# Replacements in a minibinder against DnaJ homolog subfamily C member 16

The target was the thioredoxin domain of human DnaJ homolog subfamily C member 16.

Target sequence: FYFDESFFHFPFNSERRDSIDEKYLLHFSHYVNEVVPDSFKKPYLIKITSDWCFSCIHIEPVWKEVIQELEELGVGIGVVHAGYERRLAHHLGAHSTPSILGIINGKISFFHNAVVRENLRQFVESLLP

Starting minibinder sequence: SEVKLFKEFLKAFLKNFKEMKKNGVSDKELLEELKDFIKDNLAYVKSVKNPKDKKIYMQELMDMVEAALA

Structure prediction before any mutation:
């Protein structure tokens, strides 16, 4: 858990709302029309997150590192904001945040381990045929 | 310590919650926001393995909820 007082001040500043999540943000239409069809070509790793989630803040450094690496390996990356996309979050089966899931061939699998680099890599590898 | 960071996090939410109420956000929307907050952060508290820490985190969360409802 890599968390200090400066991190708290940083995440709660509106100018510092995380642009990395915005790059990968999914709306329901994007999920249906682009992610699901594209999941037949490559695996997707999706994080479901919210603004007022202590664990979401905690995992962010690990998430940023892992997705950079996985994207270079051809993995699709998505982020769902549970507050803004309540229907999509519920459709995906998330009832709390953070939730991490994989999609391949339109099939959803949930990640259940500690959010660390090795576990996320193994999870994505487990999705591959 | 993690407890100190969690306390600061709860304080920040409570401040935001009270500001929403002051700005005229409906009771229904406020309740939805509080329910979502509790759901997500209770999941964190339940995941804490050390029983002494879990008890502290739970008490801090409950104290914040009481303050939000006052």
């Amino acid at each position: 858990f890599y968390f200090d007082e400066s991190f708290f001040h940083f995440p709660f500043n509106s100018e510092r709302r995380d642009s990395i999540d915005e790059k990968y943000l999914l709306h329901f239409s994007h999920y249906v029309n682009e992610v699901v069809p594209d999941s037949f070509k490559k695996p997707y790793l999706i994080k479901i997150t919210s603004d007022w989630c202590f664990s979401c803040i905690h995992i962010e450094p690990v998430w940023k590192e892992v997705i950079q690496e996985l994207e270079e390996l051809g993995v699709g990356i998505g982020v769902v904001h549970a507050g803004y996309e309540r229907r999509l979050a519920h459709h995906l089966g998330a009832h709390s945040t953070p939730s991490i899931l994989g999609i391949i061939n339109g099939k959803i699998s949930f990640f259940h381990n500690a959010v660390v680099r090795e576990n996320l890599r193994q999870f994505v590898e487990s999705l591959l045929p | 310590s993690e407890v100190k960071l969690f306390k600061e996090f709860l304080k920040a939410f409570l401040k935001n919650f009270k500001e929403m109420k002051k700005n005229g956000v409906s009771d229904k929307e406020l309740l939805e926001e509080l329910k979502d907050f509790i759901k997500d952060n209770l999941a964190y508290v339940k995941s804490v393995k050390n029983p002494k820490d879990k008890k502290i985190y739970m008490q801090e969360l409950m104290d914040m909820v009481e303050a939000a409802l006052a």

All structures and effects on binding described here were computed, not measured.

## M20K and E33F

With M20K and E33F in place, binding was expected to increase relative to the starting design. On binder helix 2, E33 had only grazed target W52, whereas F33 packed against it. Binder position 20, on helix 1, had no steady target contact before or after. An aromatic ring is a natural partner for tryptophan, but this mutant could not separate the two replacements. Both were kept, and it became the template, the best design so far and the basis for further changes.

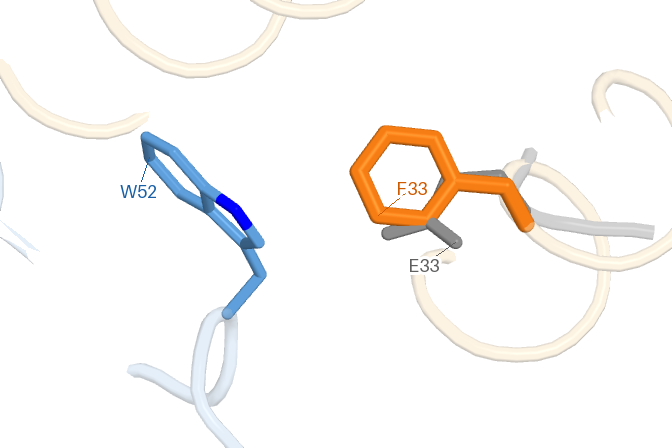
E33F beside target W52, with the old side chain in gray, the new one in orange and the target in blue. Dashes in these pictures mark polar contacts in a single prediction; only those that persist from model to model count as bonds in the text.

## E2H and F6M

The predicted affinity conferred by E2H and F6M slightly trailed that of the template. On binder helix 1, E2 had rested against target F54 and H58, while H2 lay against target F1 and F3 instead. Binder M6 still met target F54, as F6 had. Either the changed partners or the loss of ring-to-ring packing may have cost a little, and neither replacement was kept.

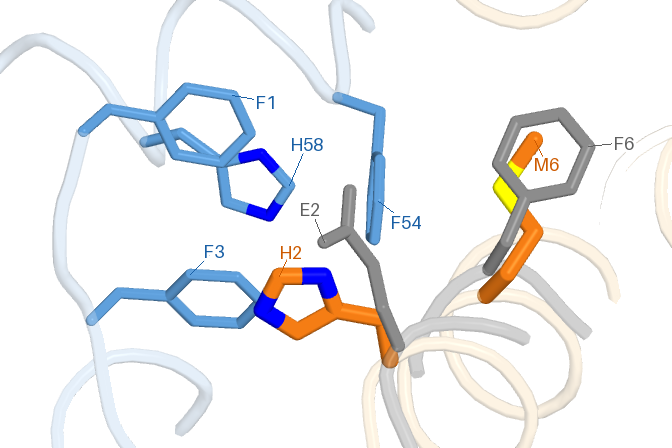
E2H and F6M with target F1, F3, F54 and H58.

## L5V and E8W

With L5V and E8W, the modelled association seemed to hold. The smaller V5 on binder helix 1 retained target F8 and F54 and exchanged target F7 for F3. Binder W8 packed against target F8, which E8 had hardly reached. The extra aromatic surface brought no net benefit in this pairing, so the template was unchanged.

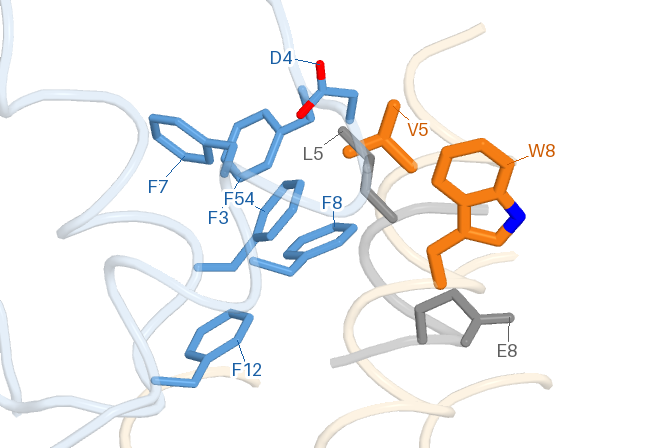
L5V and E8W among target F3, F7, F8, F12 and F54.

## E8M

For the E8M mutant, binding was expected to stay level with the template. Methionine settled against target F12, where the binder's glutamate had only brushed target F8 and F12. Hydrophobic contact from this position apparently added little, and E8 was retained.

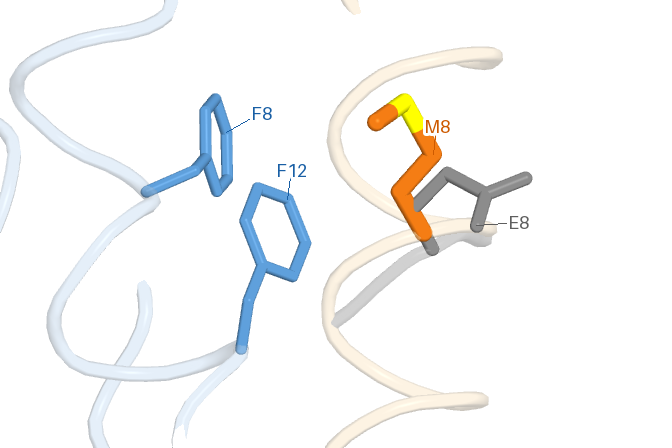
E8M near target F8 and F12.

## E8I and F33E

The computed affinity conferred by E8I and F33E roughly equalled that of the template. Binder I8 lay against target E5 and F8, while the return to E33 gave up most of the contact with target W52. A gain might have offset a loss, or neither position may have mattered much. The pair was not adopted.

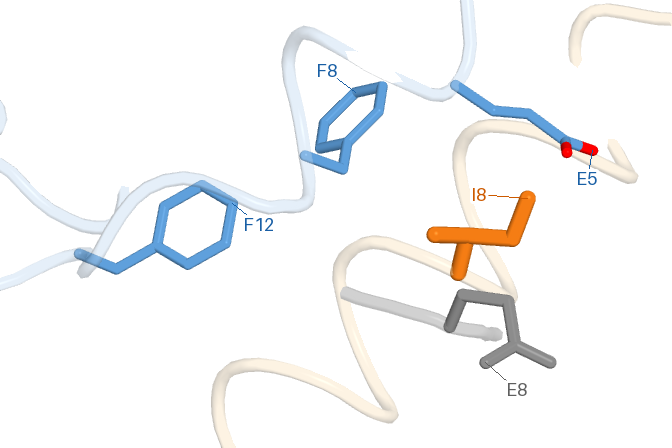
E8I with target E5, F8 and F12.

## N41D

With N41D, the predicted association deteriorated. N41, on binder helix 2, had hydrogen-bonded to the backbone of target W52 and F54, and D41 held only the bond to F54. An asparagine amide can both donate and accept hydrogen bonds, whereas a charged aspartate can only accept. This stretch of target backbone probably called for both abilities, and N41 stayed.

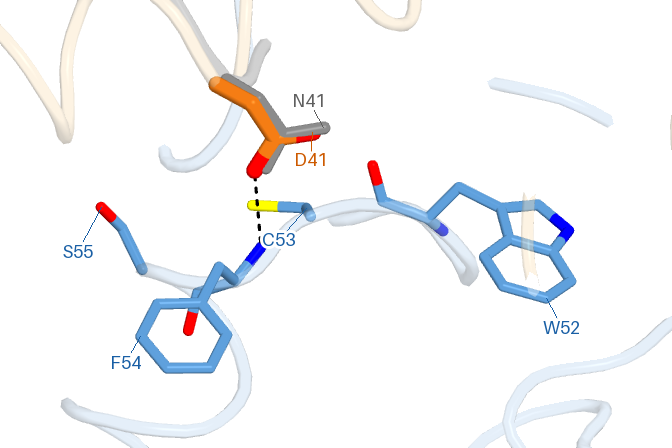
N41D alongside target W52, C53, F54 and S55.

## F37I

Once F37I was introduced, binding was expected to decrease relative to the template. Both side chains reached from binder helix 2 to target W52, although elsewhere binder L5 lost touch with target F8. A shorter, branched side chain may have fitted the tryptophan less well in these surroundings, but the contacts did not establish a cause. The template kept F37.

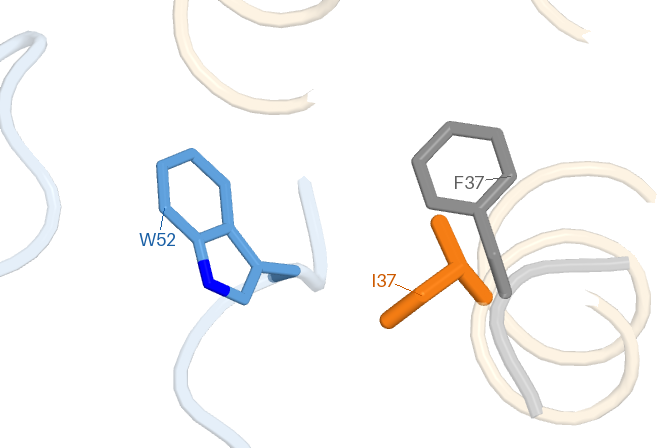
F37I next to target W52.

## E8K and N16D

The predicted affinity conferred by E8K and N16D probably trailed that of the template. Binder K8 had no lasting contact with the target, and D16, on helix 1, leaned on target W52 as N16 had. Binder K20 gained a salt bridge to target E15, while binder F9 lost target I57. Placing a charge against the tryptophan may have been unfavorable, but neither replacement was tested alone. Both were dropped.

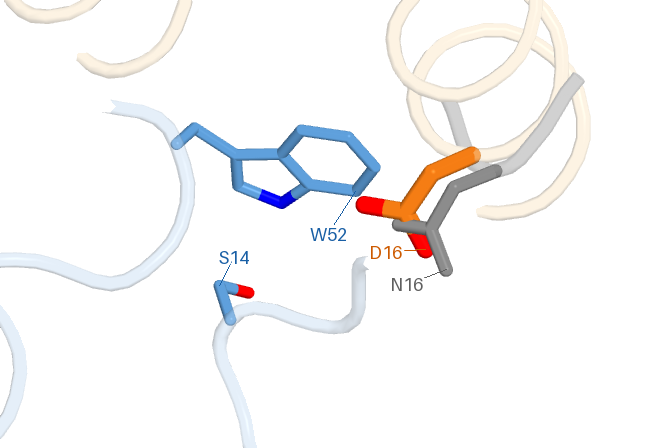
N16D with target S14 and W52.

## F33E

With F33E alone, the modelled association seemed to hold, even though the binder's restored glutamate scarcely reached target W52. This mutant differed from the starting design only by M20K, which suggested that the earlier gain owed more to K20 than to the ring at position 33. The contacts did not explain such an effect, as K20 had no steady partner on the target. The template retained K20 and F33.

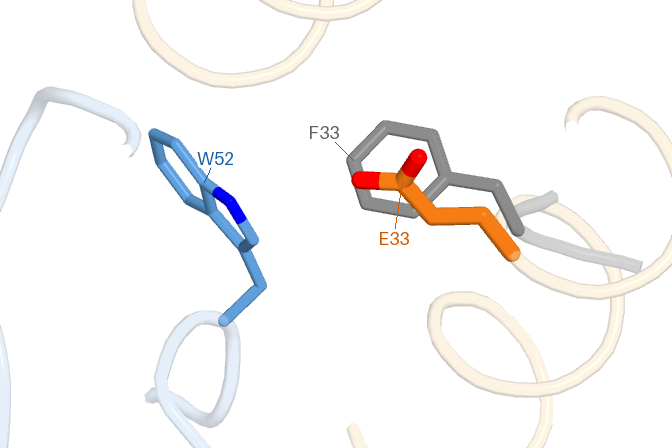
F33E beside target W52.

## L5V and N41H

For the mutant carrying L5V and N41H, binding was expected to fall below that of the template. Binder H41 touched target C53 and kept the backbone hydrogen bond to target F54, but lost the one to W52. Binder V5 met target F3 and F54, leaving F7 and F8. Since L5V had been tolerated alongside E8W, and N41D had broken the same bond, histidine was the likelier cause. Neither replacement was kept.

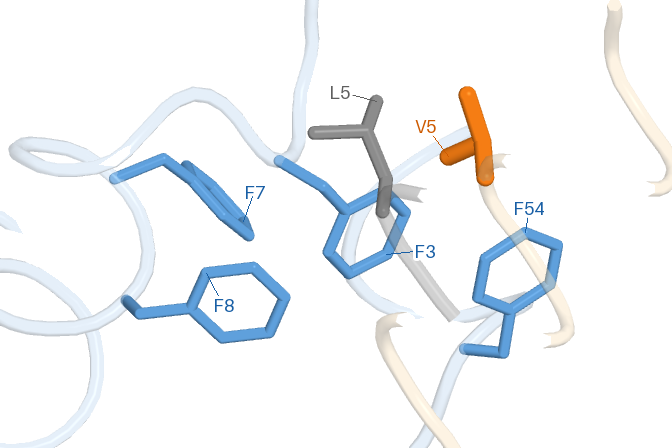
L5V among target F3, F7, F8 and F54.

## E2H and F9V

The computed affinity conferred by E2H and F9V trailed that of the template by a wide margin. F9, on binder helix 1, had nestled among target W52, C53, F54 and I57, and binder E2 had touched target F54 and H58. The mutant could not be placed reliably on the target, so its contacts were unknown. E2H had appeared earlier with only a slight loss, which pointed toward valine being too small for the hydrophobic patch. The pair was discarded.

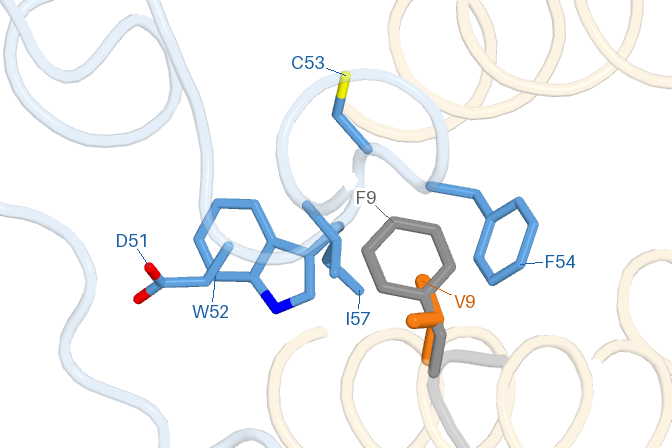
F9V with target D51, W52, C53, F54 and I57, the old binder superimposed on the new pose.

## K39R

With K39R, the predicted association improved slightly. K39, on binder helix 2, had only skimmed target H95 and S96. R39 hydrogen-bonded to the backbone of H95 and packed against S96. Arginine's longer reach and broad, hydrogen-donating end probably suited this target loop, and the mutant became the template.

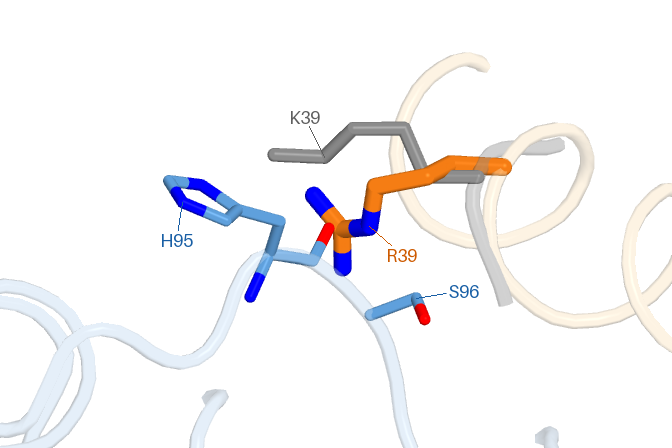
K39R by target H95 and S96.

## K4N and F33I

Once K4N and F33I were introduced, binding was expected to stay level with the new template. Position 4, on binder helix 1, made no persistent target contact as either residue, and binder I33 lost the packing that F33 had made against target W52. As with F33E, that contact appeared dispensable. The template did not change.

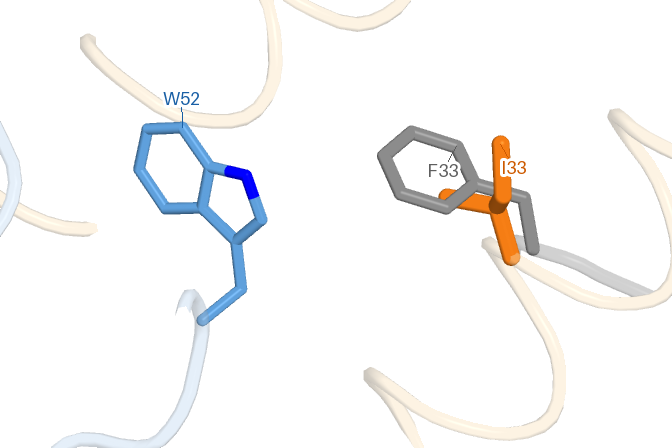
F33I and target W52.

## S1R and R39N

The predicted affinity conferred by S1R and R39N fell short of the template's. Neither S1 nor R1, at the binder's N terminus, engaged the target steadily. Binder N39 preserved the hydrogen bond to the backbone of target H95 but no longer lay against S96. The bond alone may have been insufficient without arginine's packing, though a cost from S1R could not be excluded. S1 and R39 stayed.

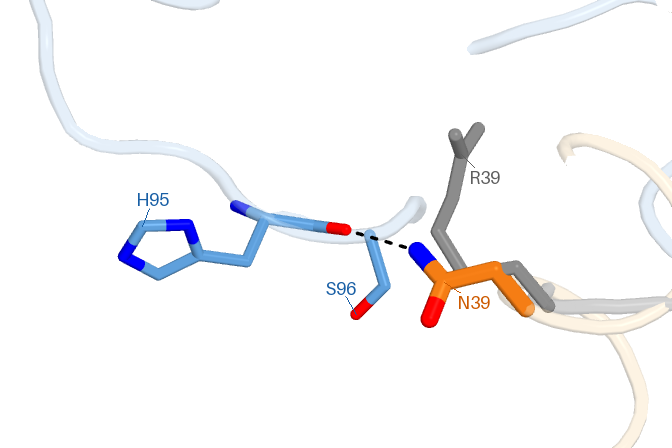
R39N by target H95 and S96.

## E2M and A12E

With E2M and A12E, the modelled association seemed to improve. In this template binder E2 had touched only target F54, whereas M2 spanned F54 and H58. Further along binder helix 1, E12 kept alanine's contact with target W52 but not with target F12. A flexible, nonpolar methionine across the target's rings was a plausible source of the gain, although neither replacement was isolated. Both entered the template.

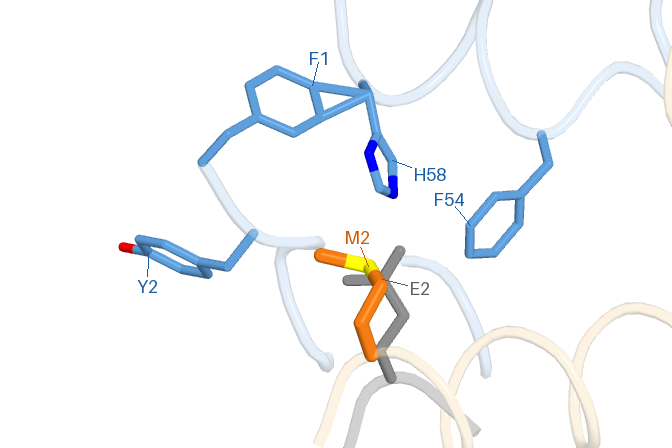
E2M with target F1, Y2, F54 and H58.

## N16A and F37V

For the N16A and F37V mutant, binding was expected to remain about level with the template. Both smaller binder side chains still reached target W52. Given the loss with F37I, this showed that a ring at position 37 was not always required. N16A or the intervening replacements may have compensated, but the contacts left the difference unexplained. The pair was not carried forward.

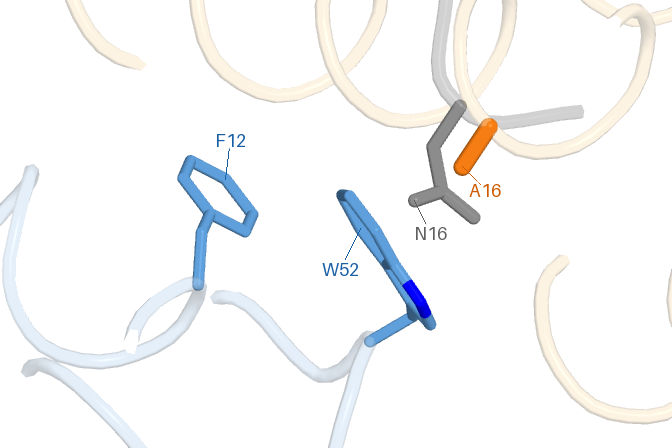
N16A near target F12 and W52.

## F9Y

The computed affinity conferred by F9Y about equalled that of the template. Binder Y9 retained target F8, W52, C53, F54 and I57, exchanged target F12 for N13, and hydrogen-bonded to the backbone of C53. The binder shifted on the target, and its M2 lost target H58. The ring apparently preserved the main packing, while the shift may have offset the new bond. F9 was retained.

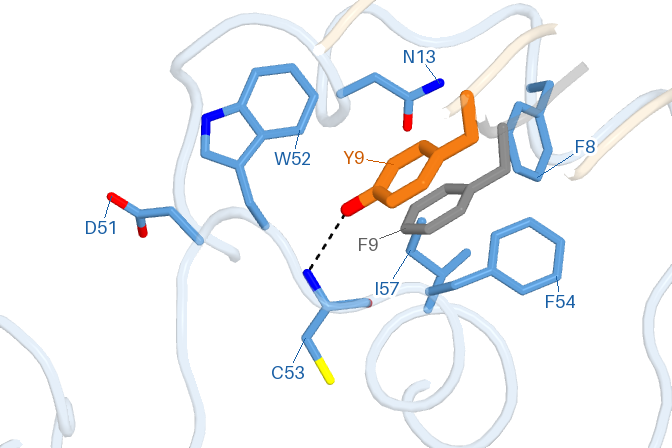
F9Y among target F8, N13, W52, C53, F54 and I57.

## F9V and D40Y

With F9V and D40Y, the predicted association deteriorated sharply, and no dependable binding arrangement emerged. Binder F9 had covered the hydrophobic patch around target W52 and F54. D40, on binder helix 2, had hydrogen-bonded to target S50 and to the side chain and backbone of target T97. Bulky tyrosine could have disrupted that polar site, but F9V had already featured in a large loss, so the effect of D40Y remained unknown. Neither replacement was kept.

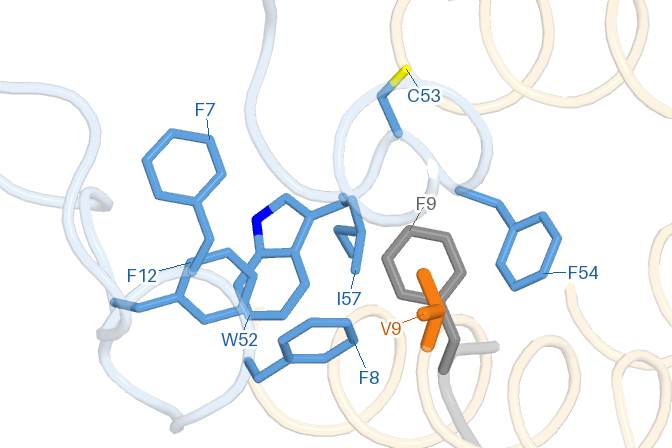
F9V with target F8, F12, W52, C53, F54 and I57.

## E2M, A12E, M20K, E33F and K39R together

The best design overall carried E2M, A12E, M20K, E33F and K39R. It was predicted to bind far better than the starting design, and its interface was modelled with confidence.

Final sequence: SMVKLFKEFLKEFLKNFKEKKKNGVSDKELLEFLKDFIRDNLAYVKSVKNPKDKKIYMQELMDMVEAALA

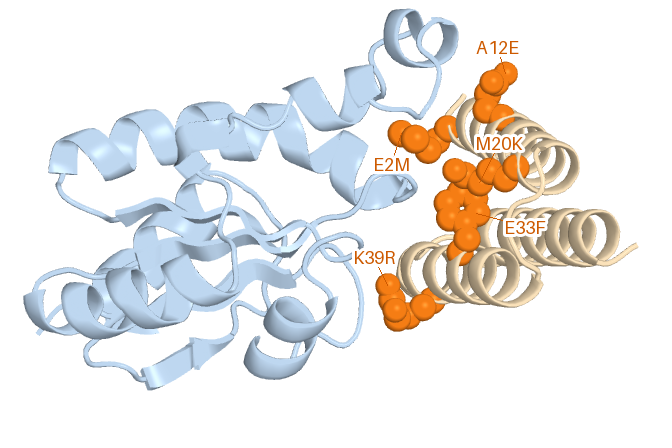
The whole final complex, with the target in pale blue, the binder in pale orange and the side chains that differ from the start as orange spheres.

## What the predictions favored

The predictions favored hydrophobic cover for target W52 and F54, centered on an aromatic ring at binder position 9. Phenylalanine and tyrosine both served there, while both mutants containing valine fared far worse. Binder M2, L5, F6 and Y44 surrounded target F54, and binder E12, F13, N16, F33 and F37 lined target W52. F13 and Y44 were never varied, M2 and E12 were favored as a pair, and phenylalanine was the safer choice at position 37.

On binder helix 2, the favored polar residues were asparagine at 41, for the backbone of target W52 and F54, and, by a small margin, arginine at 39, for target H95 and S96. Binder D40 bonded to target S50 and T97, and binder D36 formed a salt bridge with target R86, though neither was tested alone. Away from the interface, binder K20 appeared worth keeping.

Extra hydrophobic contact at binder positions 8 and 33 brought no clear predicted benefit. The changes to avoid were shrinking F9, exchanging N41 for aspartate or histidine, introducing F37I alone and, less certainly, shortening R39 or placing aspartate at position 16.